Student: Which surface of the target does this binder cover? The target is an Lrp/AsnC family transcriptional regulator from an unclassified Thermoplasma, and the binder is an 86-residue minibinder.
Target sequence: MKDFKIDRLDQEILALLEEDCTLTYSDIAKDLNANMWTVRDRIELLKKRGVITGCKAILDYSKMGYGCEAMIFLVINPSRMNEFISFLRSETRVKEVTVMTGDERIMINIVDRACSDIKEFIQQKLNSFEIEVKEFNIVLERPIR
Starting binder sequence: GNGGDVGNLSDRQMALAAQILVFLPLMKDKSKTKRNLAAIGVNVSDAQFEQLLQMVKDAEKDPDFKQTDEDVRPVVERFVALQRAQ

In silico complex, binder last:
């Protein structure tokens, strides 16, 4: 792991893919004035080493009919963490889960048609995991995503 | 903030305040709720905040009050009207 090094070409490839992950090897090679097969090999290695972990569409949830987006900060008993994360992974309204240090150990980004639907989801589905909700923040905007 | 006191909220501020208050039953620490209101420009004194909390609690006594976005919005509107009269 620590012997793996990202060189200047790798950094340039990653910068392009971070802006638009749909670029082809040919697109990148042309932009960087590089050999396309070299670009391919570098990208495949970056994926293999876990530097590139995914590529996803960025969606405007309000245009999809979701009237509430919230970030929920909570604490859970560490012994329940794996079970809880596994449950959340199956819930399509849950868009991101982040485990962090500090008082609020987990952030959940959740969308639903109304804020009361999010409240009901927490009350009906999550309380059995013995969570403690520390903060609910309504997402006002995401100007950089 | 500027251009808005608690007696004179925009439609968007009222909608967001209602959304914030939907989560009130899940919060042990009400100070987070007050801070969220401030973030949308709804700046309330401690006394005004306690009045708002009591109005929501009183509304909860009605079995038809489900504390949805739509149920809470009229509580916010009434609170604003009371502050305007002062």

Tutor: It covers a patch made of a target helix (C115 to Q123) and neighbouring strands (G67 to I72 and E132 to I138), with L140 at one edge. The middle is oily, and acidic E132 and E135 lie to one side. The binder's helix 1 supplies V22, F23 and L26 for the middle, while L16 and I40 rest on L140. K28 and K32 pair with the acidic residues, N36 hydrogen-bonds to the F136 backbone and to N137, and D69 hydrogen-bonds to the backbone of C115 and S116. All of this is modelled, and each effect on binding we discuss is also a computed judgement, drawn from how a structure prediction model rates the interface, not a measurement.

Student: I wonder if you could help me understand the effect of F23W/I40K/T68K on how well the binder recognises the target.

Tutor: Recognition suffers badly, by prediction. In the starting design, F23 on helix 1 fills the oily middle between C68, C115, I118, K119, F136 and I138. I40 on helix 2 sits against L140, and T68, in a loop, touches S116. The mutant gets no placement the model trusts, so its new contacts can't be read. Tryptophan's extra bulk may crowd a filled spot, but the three replacements are not separated. The starting design remains the current lead.

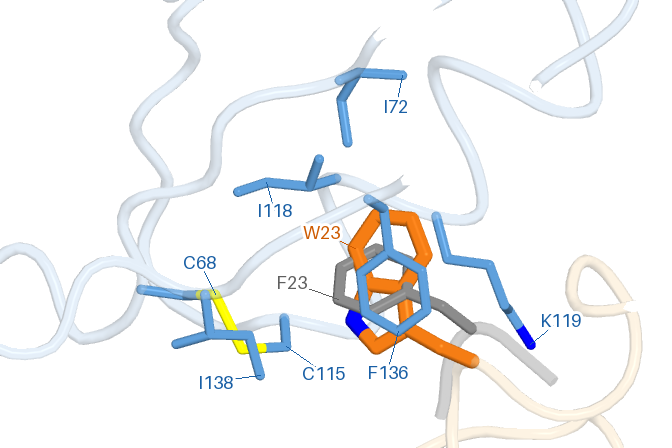
F23W beside target residues C68, I72, C115, I118, K119, F136 and I138, with the old side chain gray, the new one orange and the target blue. The close-ups each come from a single predicted structure, whose polar contacts are dashed; the text counts only contacts that most of the models share.

Student: I'm planning to introduce V22T/D69S. What happens to binding?

Tutor: Binding is predicted to decrease. V22, on helix 1, packs against C115, S116 and K119, but T22 only grazes them. D69, at helix 4, loses its hydrogen bonds to the C115 and S116 backbone, and S69 holds no steady contact. Serine is shorter and uncharged, which may leave it unable to stand in for aspartate. The mutant is dropped, with the blame unassigned between the two sites.

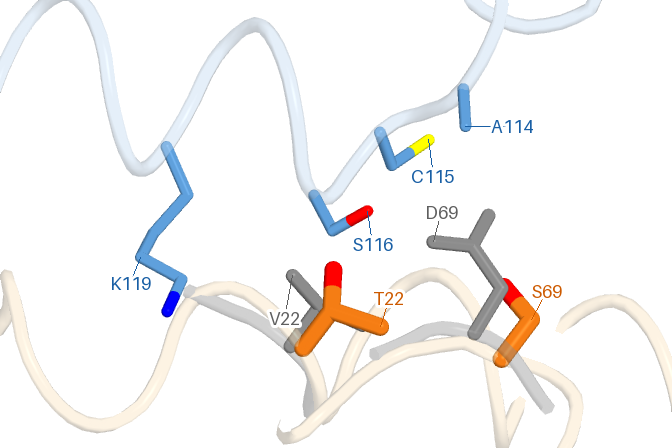
V22T and D69S beside target residues A114, C115, S116 and K119.

Student: In the computational model, does K30L/P74A tighten or loosen the complex with the target?

Tutor: It tightens the complex, so both replacements carry forward in the current lead. Neither K30 on helix 2 nor P74 on helix 4 steadily touches the target, and L30 and A74 don't either. Elsewhere D69 gains a hydrogen bond to S116, while Q67 loses its backbone hydrogen bond to K119. These contacts don't really explain the gain, and the pair can't be split.

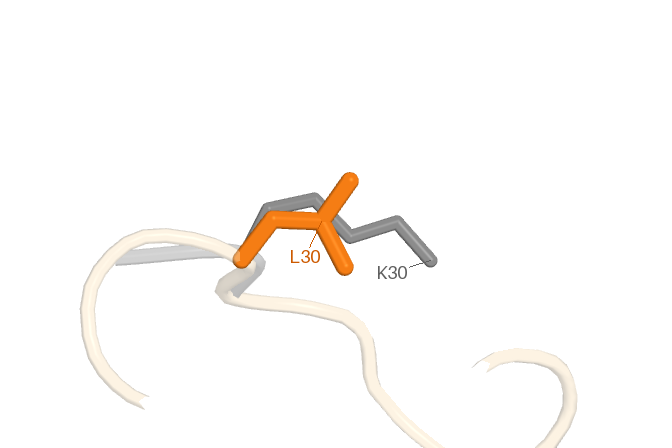
K30L on the binder, with no target residue close enough to be drawn.

Student: Estimate whether A18G/N36Q/Q67N improves, impairs, or maintains binding.

Tutor: It likely maintains binding, and the current lead stays as it is. A18 on helix 1 has no steady target contact, and neither does G18. On helix 2, Q36 keeps the hydrogen bond to the F136 backbone but loses the one to N137. In the loop, Q67 hydrogen-bonds to K119, whereas N67 just brushes K119 and S116. Perhaps the lost hydrogen bonds matter little here.

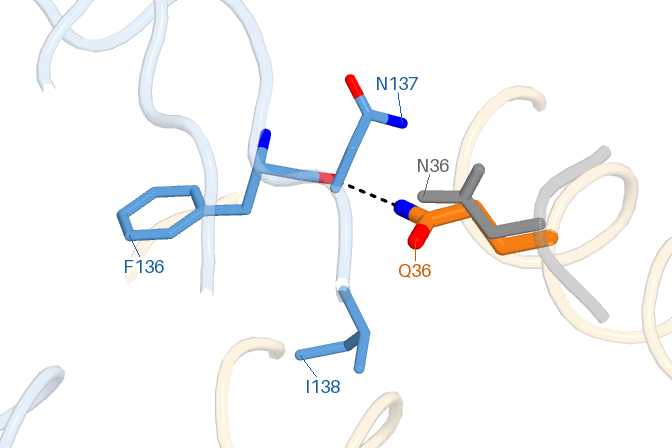
N36Q beside target residues F136, N137 and I138.

Student: Does the Q19R/D69E mutant bind the target less well than the current lead?

Tutor: Yes, less well, according to the model. Q19, on helix 1, hydrogen-bonds to the G67 backbone and packs on C115 and I138; R19 keeps only C115. E69 still reaches the C115 backbone but loses its hydrogen bonds to S116. Glutamate has aspartate's charge on a longer chain, so length may matter at 69. Since both sites change, that is a suspicion only, and the mutant is dropped.

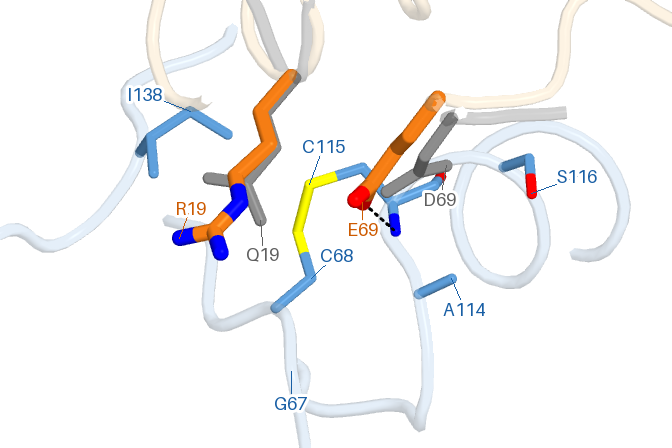
Q19R and D69E beside target residues G67, C68, A114, C115, S116 and I138.

Student: I wonder if you could help me understand the effect of R12E/F23E/L26I on how well the binder recognises the target.

Tutor: Recognition is predicted to suffer severely. F23 touches C115, I118, K119, F136 and I138, and E23 keeps only F136. Next to it on helix 1, I26 holds K119, Q123 and F136 but gives up I122. R12 merely skims L140, and E12 loses even that. N36 also loses its hydrogen bond to the F136 backbone. A charged side chain probably suits this oily pocket poorly, though three sites change together. The current lead stands.

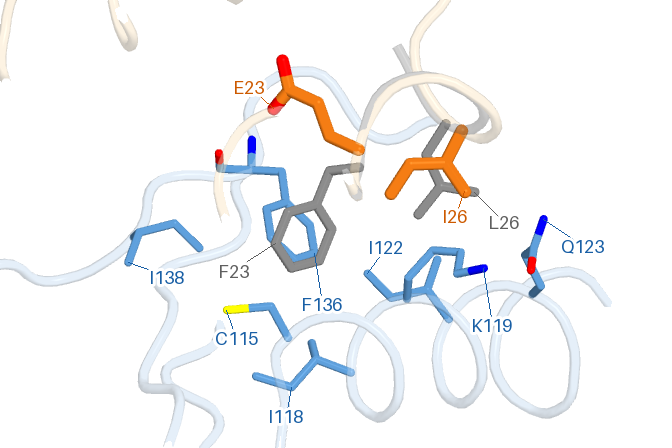
F23E and L26I beside target residues C115, I118, K119, I122, Q123, F136 and I138.

Student: I'm planning to introduce M27E/K32R. What happens to binding?

Tutor: Binding stays put in the prediction, and the current lead is unchanged. M27, in the loop after helix 1, rests on F136, and E27 has no steady contact. On helix 2, K32 forms salt bridges with E104 and E135. R32 keeps E135 and takes up hydrogen bonds to the F136 backbone and N137, both of which N36 gives up. Keeping a positive charge beside E135 may be what preserves the fit.

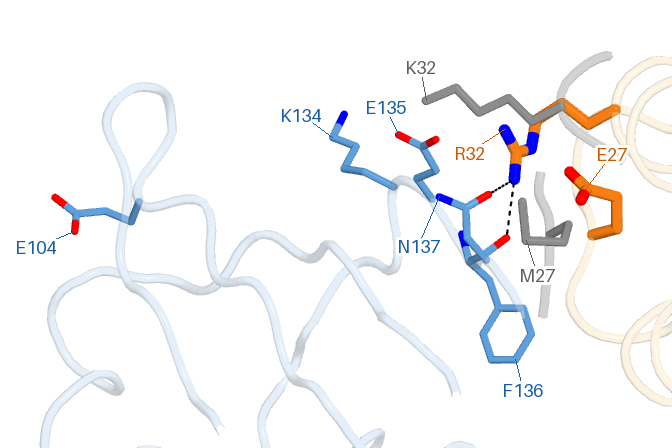
M27E and K32R beside target residues E104, K134, E135, F136 and N137.

Student: In the computational model, does V22L/D69E tighten or loosen the complex with the target?

Tutor: It loosens the complex, by a large margin. L22 keeps V22's packing on C115, S116 and K119 and even adds a backbone hydrogen bond to K119. E69, however, retains only its hydrogen bond to the C115 backbone. Q19 also loses G67, and L26 loses K119, while K28 gains packing on E132. Leucine's extra size may disturb its neighbours, but E69 could equally be at fault. The mutant is dropped.

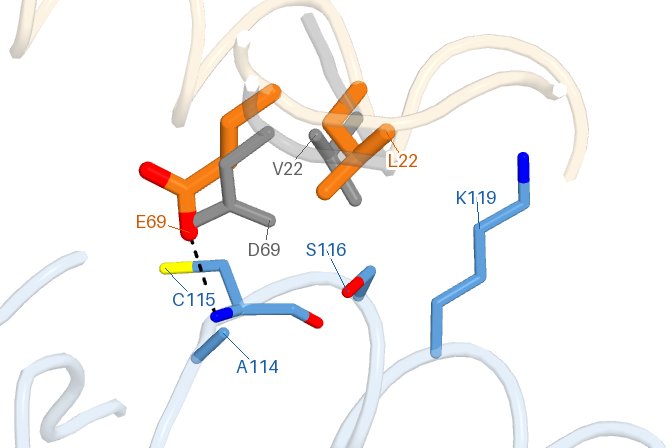
V22L and D69E beside target residues A114, C115, S116 and K119.

Student: Estimate whether L16R/Q67N improves, impairs, or maintains binding.

Tutor: It likely maintains binding, so the current lead keeps L16 and Q67. Near the start of helix 1, R16 still packs on L140, as L16 does. Arginine is charged at its tip, but the rest of its chain is largely hydrocarbon, which may let it lie against a leucine. N67 again trades the hydrogen bond to K119 for a light touch on K119 and S116.

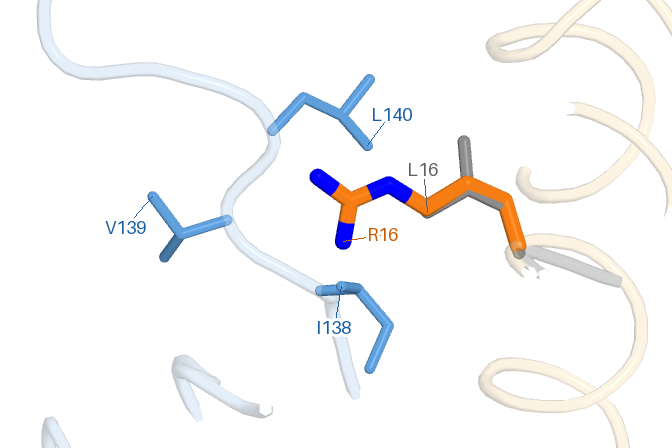
L16R beside target residues I138, V139 and L140.

Student: Does the L26A/M27L/D69P mutant bind the target less well than the current lead?

Tutor: Yes, far less well, in the model's estimate. L26 packs on K119, I122, Q123 and F136, M27 on F136, and D69 hydrogen-bonds to S116 and to the C115 and S116 backbone. The mutant has no reliable placement, so what replaces these contacts is unknown. Proline's side chain cannot hydrogen-bond as aspartate's does, a plausible cost, but A26 and L27 arrive with it. The current lead stays.

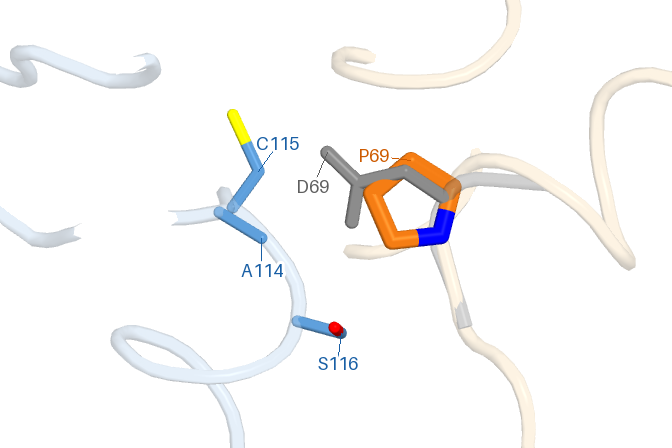
D69P, laid onto the earlier design's pose, beside target residues A114, C115 and S116.

Student: I wonder if you could help me understand the effect of F23K/L26Q on how well the binder recognises the target.

Tutor: Recognition suffers heavily, by prediction, and the mutant is dropped. Both sites lie on helix 1 against the oily middle: F23 on C115, I118, K119, F136 and I138, and L26 on K119, I122, Q123 and F136. Again the model finds no dependable placement. Swapping two oily side chains for a charged one and a polar one likely removes the attraction to this patch, though their shares are unknown.

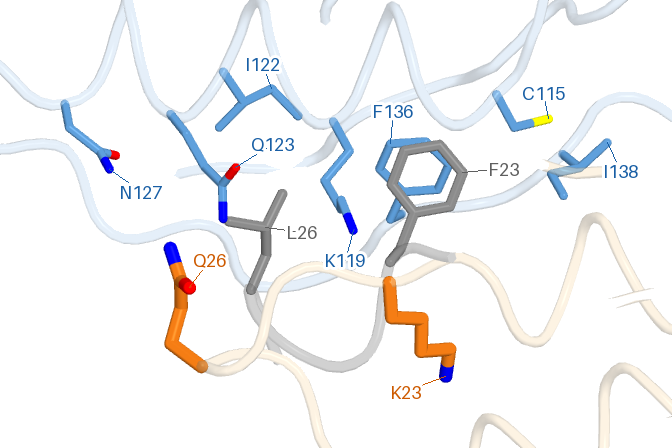
F23K and L26Q beside target residues C115, K119, I122, Q123, N127, F136 and I138.

Student: I'm planning to introduce Q19M/F23M. What happens to binding?

Tutor: Binding is expected to hold steady, and the current lead keeps Q19 and F23. M19 gives up the hydrogen bond to the G67 backbone but packs on C68 as well as C115 and I138. M23 keeps K119 and F136 and loses C115, I118 and I138. Q67 gains a backbone hydrogen bond to K119. Methionine is oily too, which may be why it passes here.

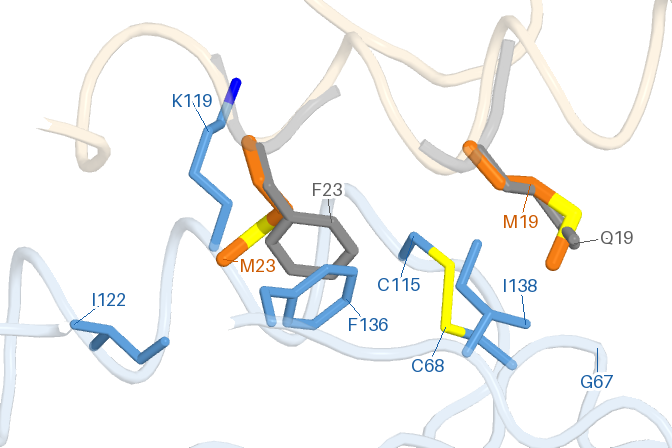
Q19M and F23M beside target residues G67, C68, C115, K119, I122, F136 and I138.

Student: In the computational model, does L16R/T33I tighten or loosen the complex with the target?

Tutor: It tightens the complex, and both replacements join the current lead. R16 packs on L140 just as L16 does. On helix 2, T33 has no steady contact, whereas I33 packs on F136, where I20 and N36 now pack as well. The price is K32's salt bridge with E104 and N36's hydrogen bond to N137. Added oily contact at F136 is a likely contributor, but the pair isn't tested apart.

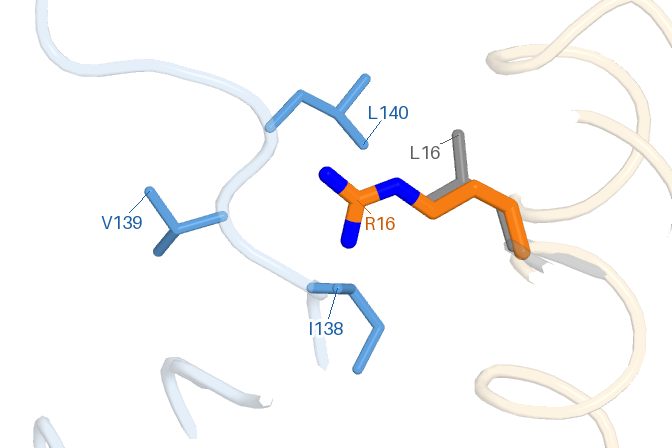
L16R beside target residues I138, V139 and L140.

Student: Estimate whether V44L/Q67H improves, impairs, or maintains binding.

Tutor: It likely maintains binding, and the current lead is unchanged. V44 sits in a loop without steady target contact, and so does L44. H67 loses Q67's hydrogen bond to K119 and only skims K119 and S116. That bond may simply contribute little.

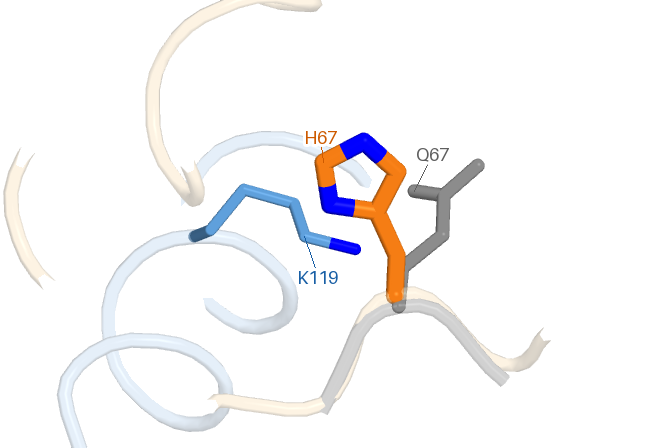
Q67H beside target residue K119.

Student: Does the E50Q/D64R/E70A mutant bind the target less well than the current lead?

Tutor: No, just as well, by prediction. E50 on helix 3, D64 in a loop and E70 on helix 4 have no steady target contact, and their replacements make none. The charge changes probably fall too far from the target to matter much. The current lead keeps its original residues.

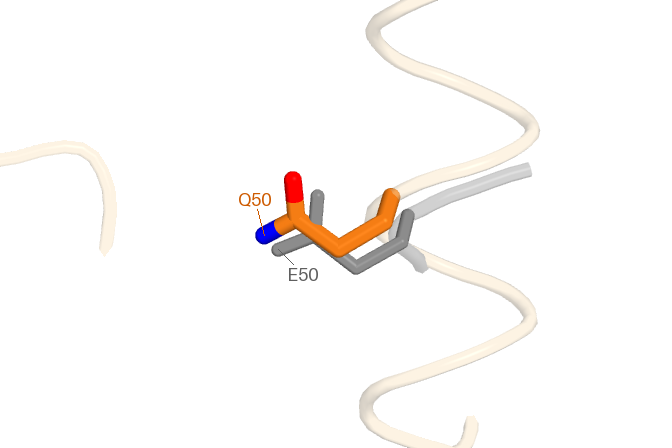
E50Q on the binder, with no target residue close enough to be drawn.

Student: I wonder if you could help me understand the effect of R16K/I33M on how well the binder recognises the target.

Tutor: Recognition suffers, in the model's view. K16 still packs on L140, but M33 loses I33's contact with F136. I20 and N36 stop packing there too, and K28 loses its salt bridge with E132. L26 gains F136, and K32 gains a hydrogen bond to the K134 backbone. Methionine's different shape may fit F136 less well, though K16 is not cleared. The current lead keeps R16 and I33.

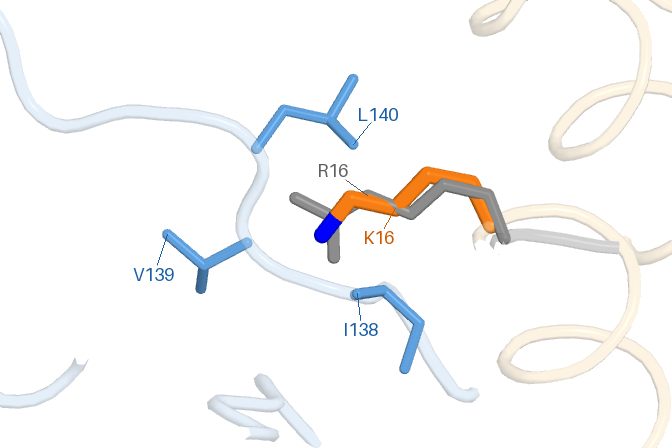
R16K beside target residues I138, V139 and L140.

Student: I'm planning to introduce A15E/R16L/A18G. What happens to binding?

Tutor: Binding is predicted to increase, and all three replacements carry forward, which returns position 16 to leucine. L16 packs on L140 as R16 does. E15 and G18, also on helix 1, touch the target no more than the alanines they replace. K28 loses its salt bridge with E132. The contacts therefore don't account for the gain, and no single replacement can claim it.

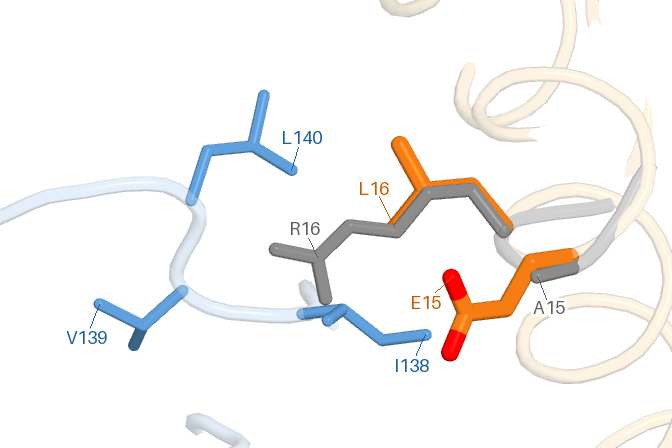
A15E and R16L beside target residues I138, V139 and L140.

Student: In the computational model, does I33L/N36H tighten or loosen the complex with the target?

Tutor: It loosens the complex, so the current lead keeps I33 and N36. L33 still packs on F136. H36 keeps the F136 backbone and adds a hydrogen bond to E135 and packing on N137. Yet I20 loses F136, and K32 stops packing on E135 while gaining a hydrogen bond to the K134 backbone. Leucine's branching differs from isoleucine's, which may unsettle the packing around F136, but H36 could share the blame.

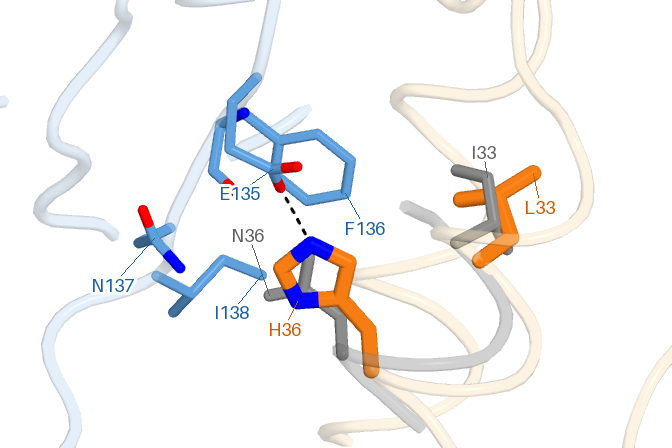
I33L and N36H beside target residues E135, F136, N137 and I138.

Student: So which design comes out best overall?

Tutor: The current lead does, and it is predicted to bind far better than the starting design. It differs by A15E, A18G, K30L, T33I and P74A.
Final binder sequence: GNGGDVGNLSDRQMELAGQILVFLPLMKDLSKIKRNLAAIGVNVSDAQFEQLLQMVKDAEKDPDFKQTDEDVRAVVERFVALQRAQ

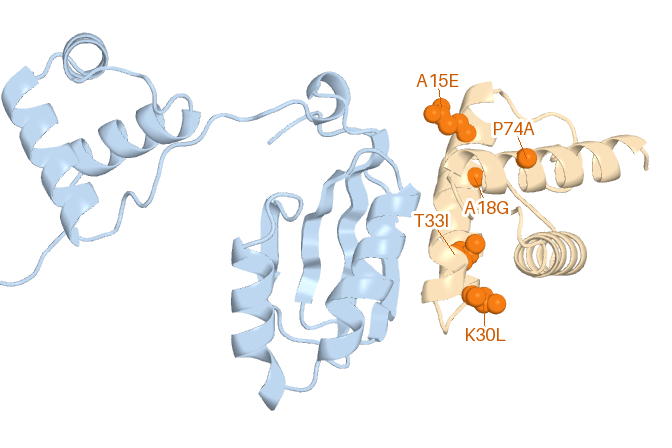
The whole final complex, with the target pale blue, the binder pale orange and the side chains that differ from the start as orange spheres.

Student: What does this target want from a binder?

Tutor: The predictions favor an oily core on helix 1. Position 23 wants phenylalanine; methionine passes, while mutants with a charge there fare very poorly. Position 26 appears to want leucine, and V22 is best left alone, though their replacements always come with others. Isoleucine at 33 looks right for F136, since the mutants with methionine or leucine there lose ground.

Around that core, aspartate at 69 seems valuable for C115 and S116: every mutant that changes it does worse, always alongside another change. Position 32 should stay positive to face E135. Position 16 needs a side chain that can lie on L140, and leucine or arginine serves.

Some sites are forgiving. Position 67 accepts asparagine or histidine, 36 accepts glutamine, and 19 accepts methionine. Avoid charged or polar side chains in the oily middle, and don't lengthen or shorten D69 casually. Finally, K30L/P74A warns that contacts don't tell everything: residues away from the target can accompany a predicted gain that the interface leaves unexplained.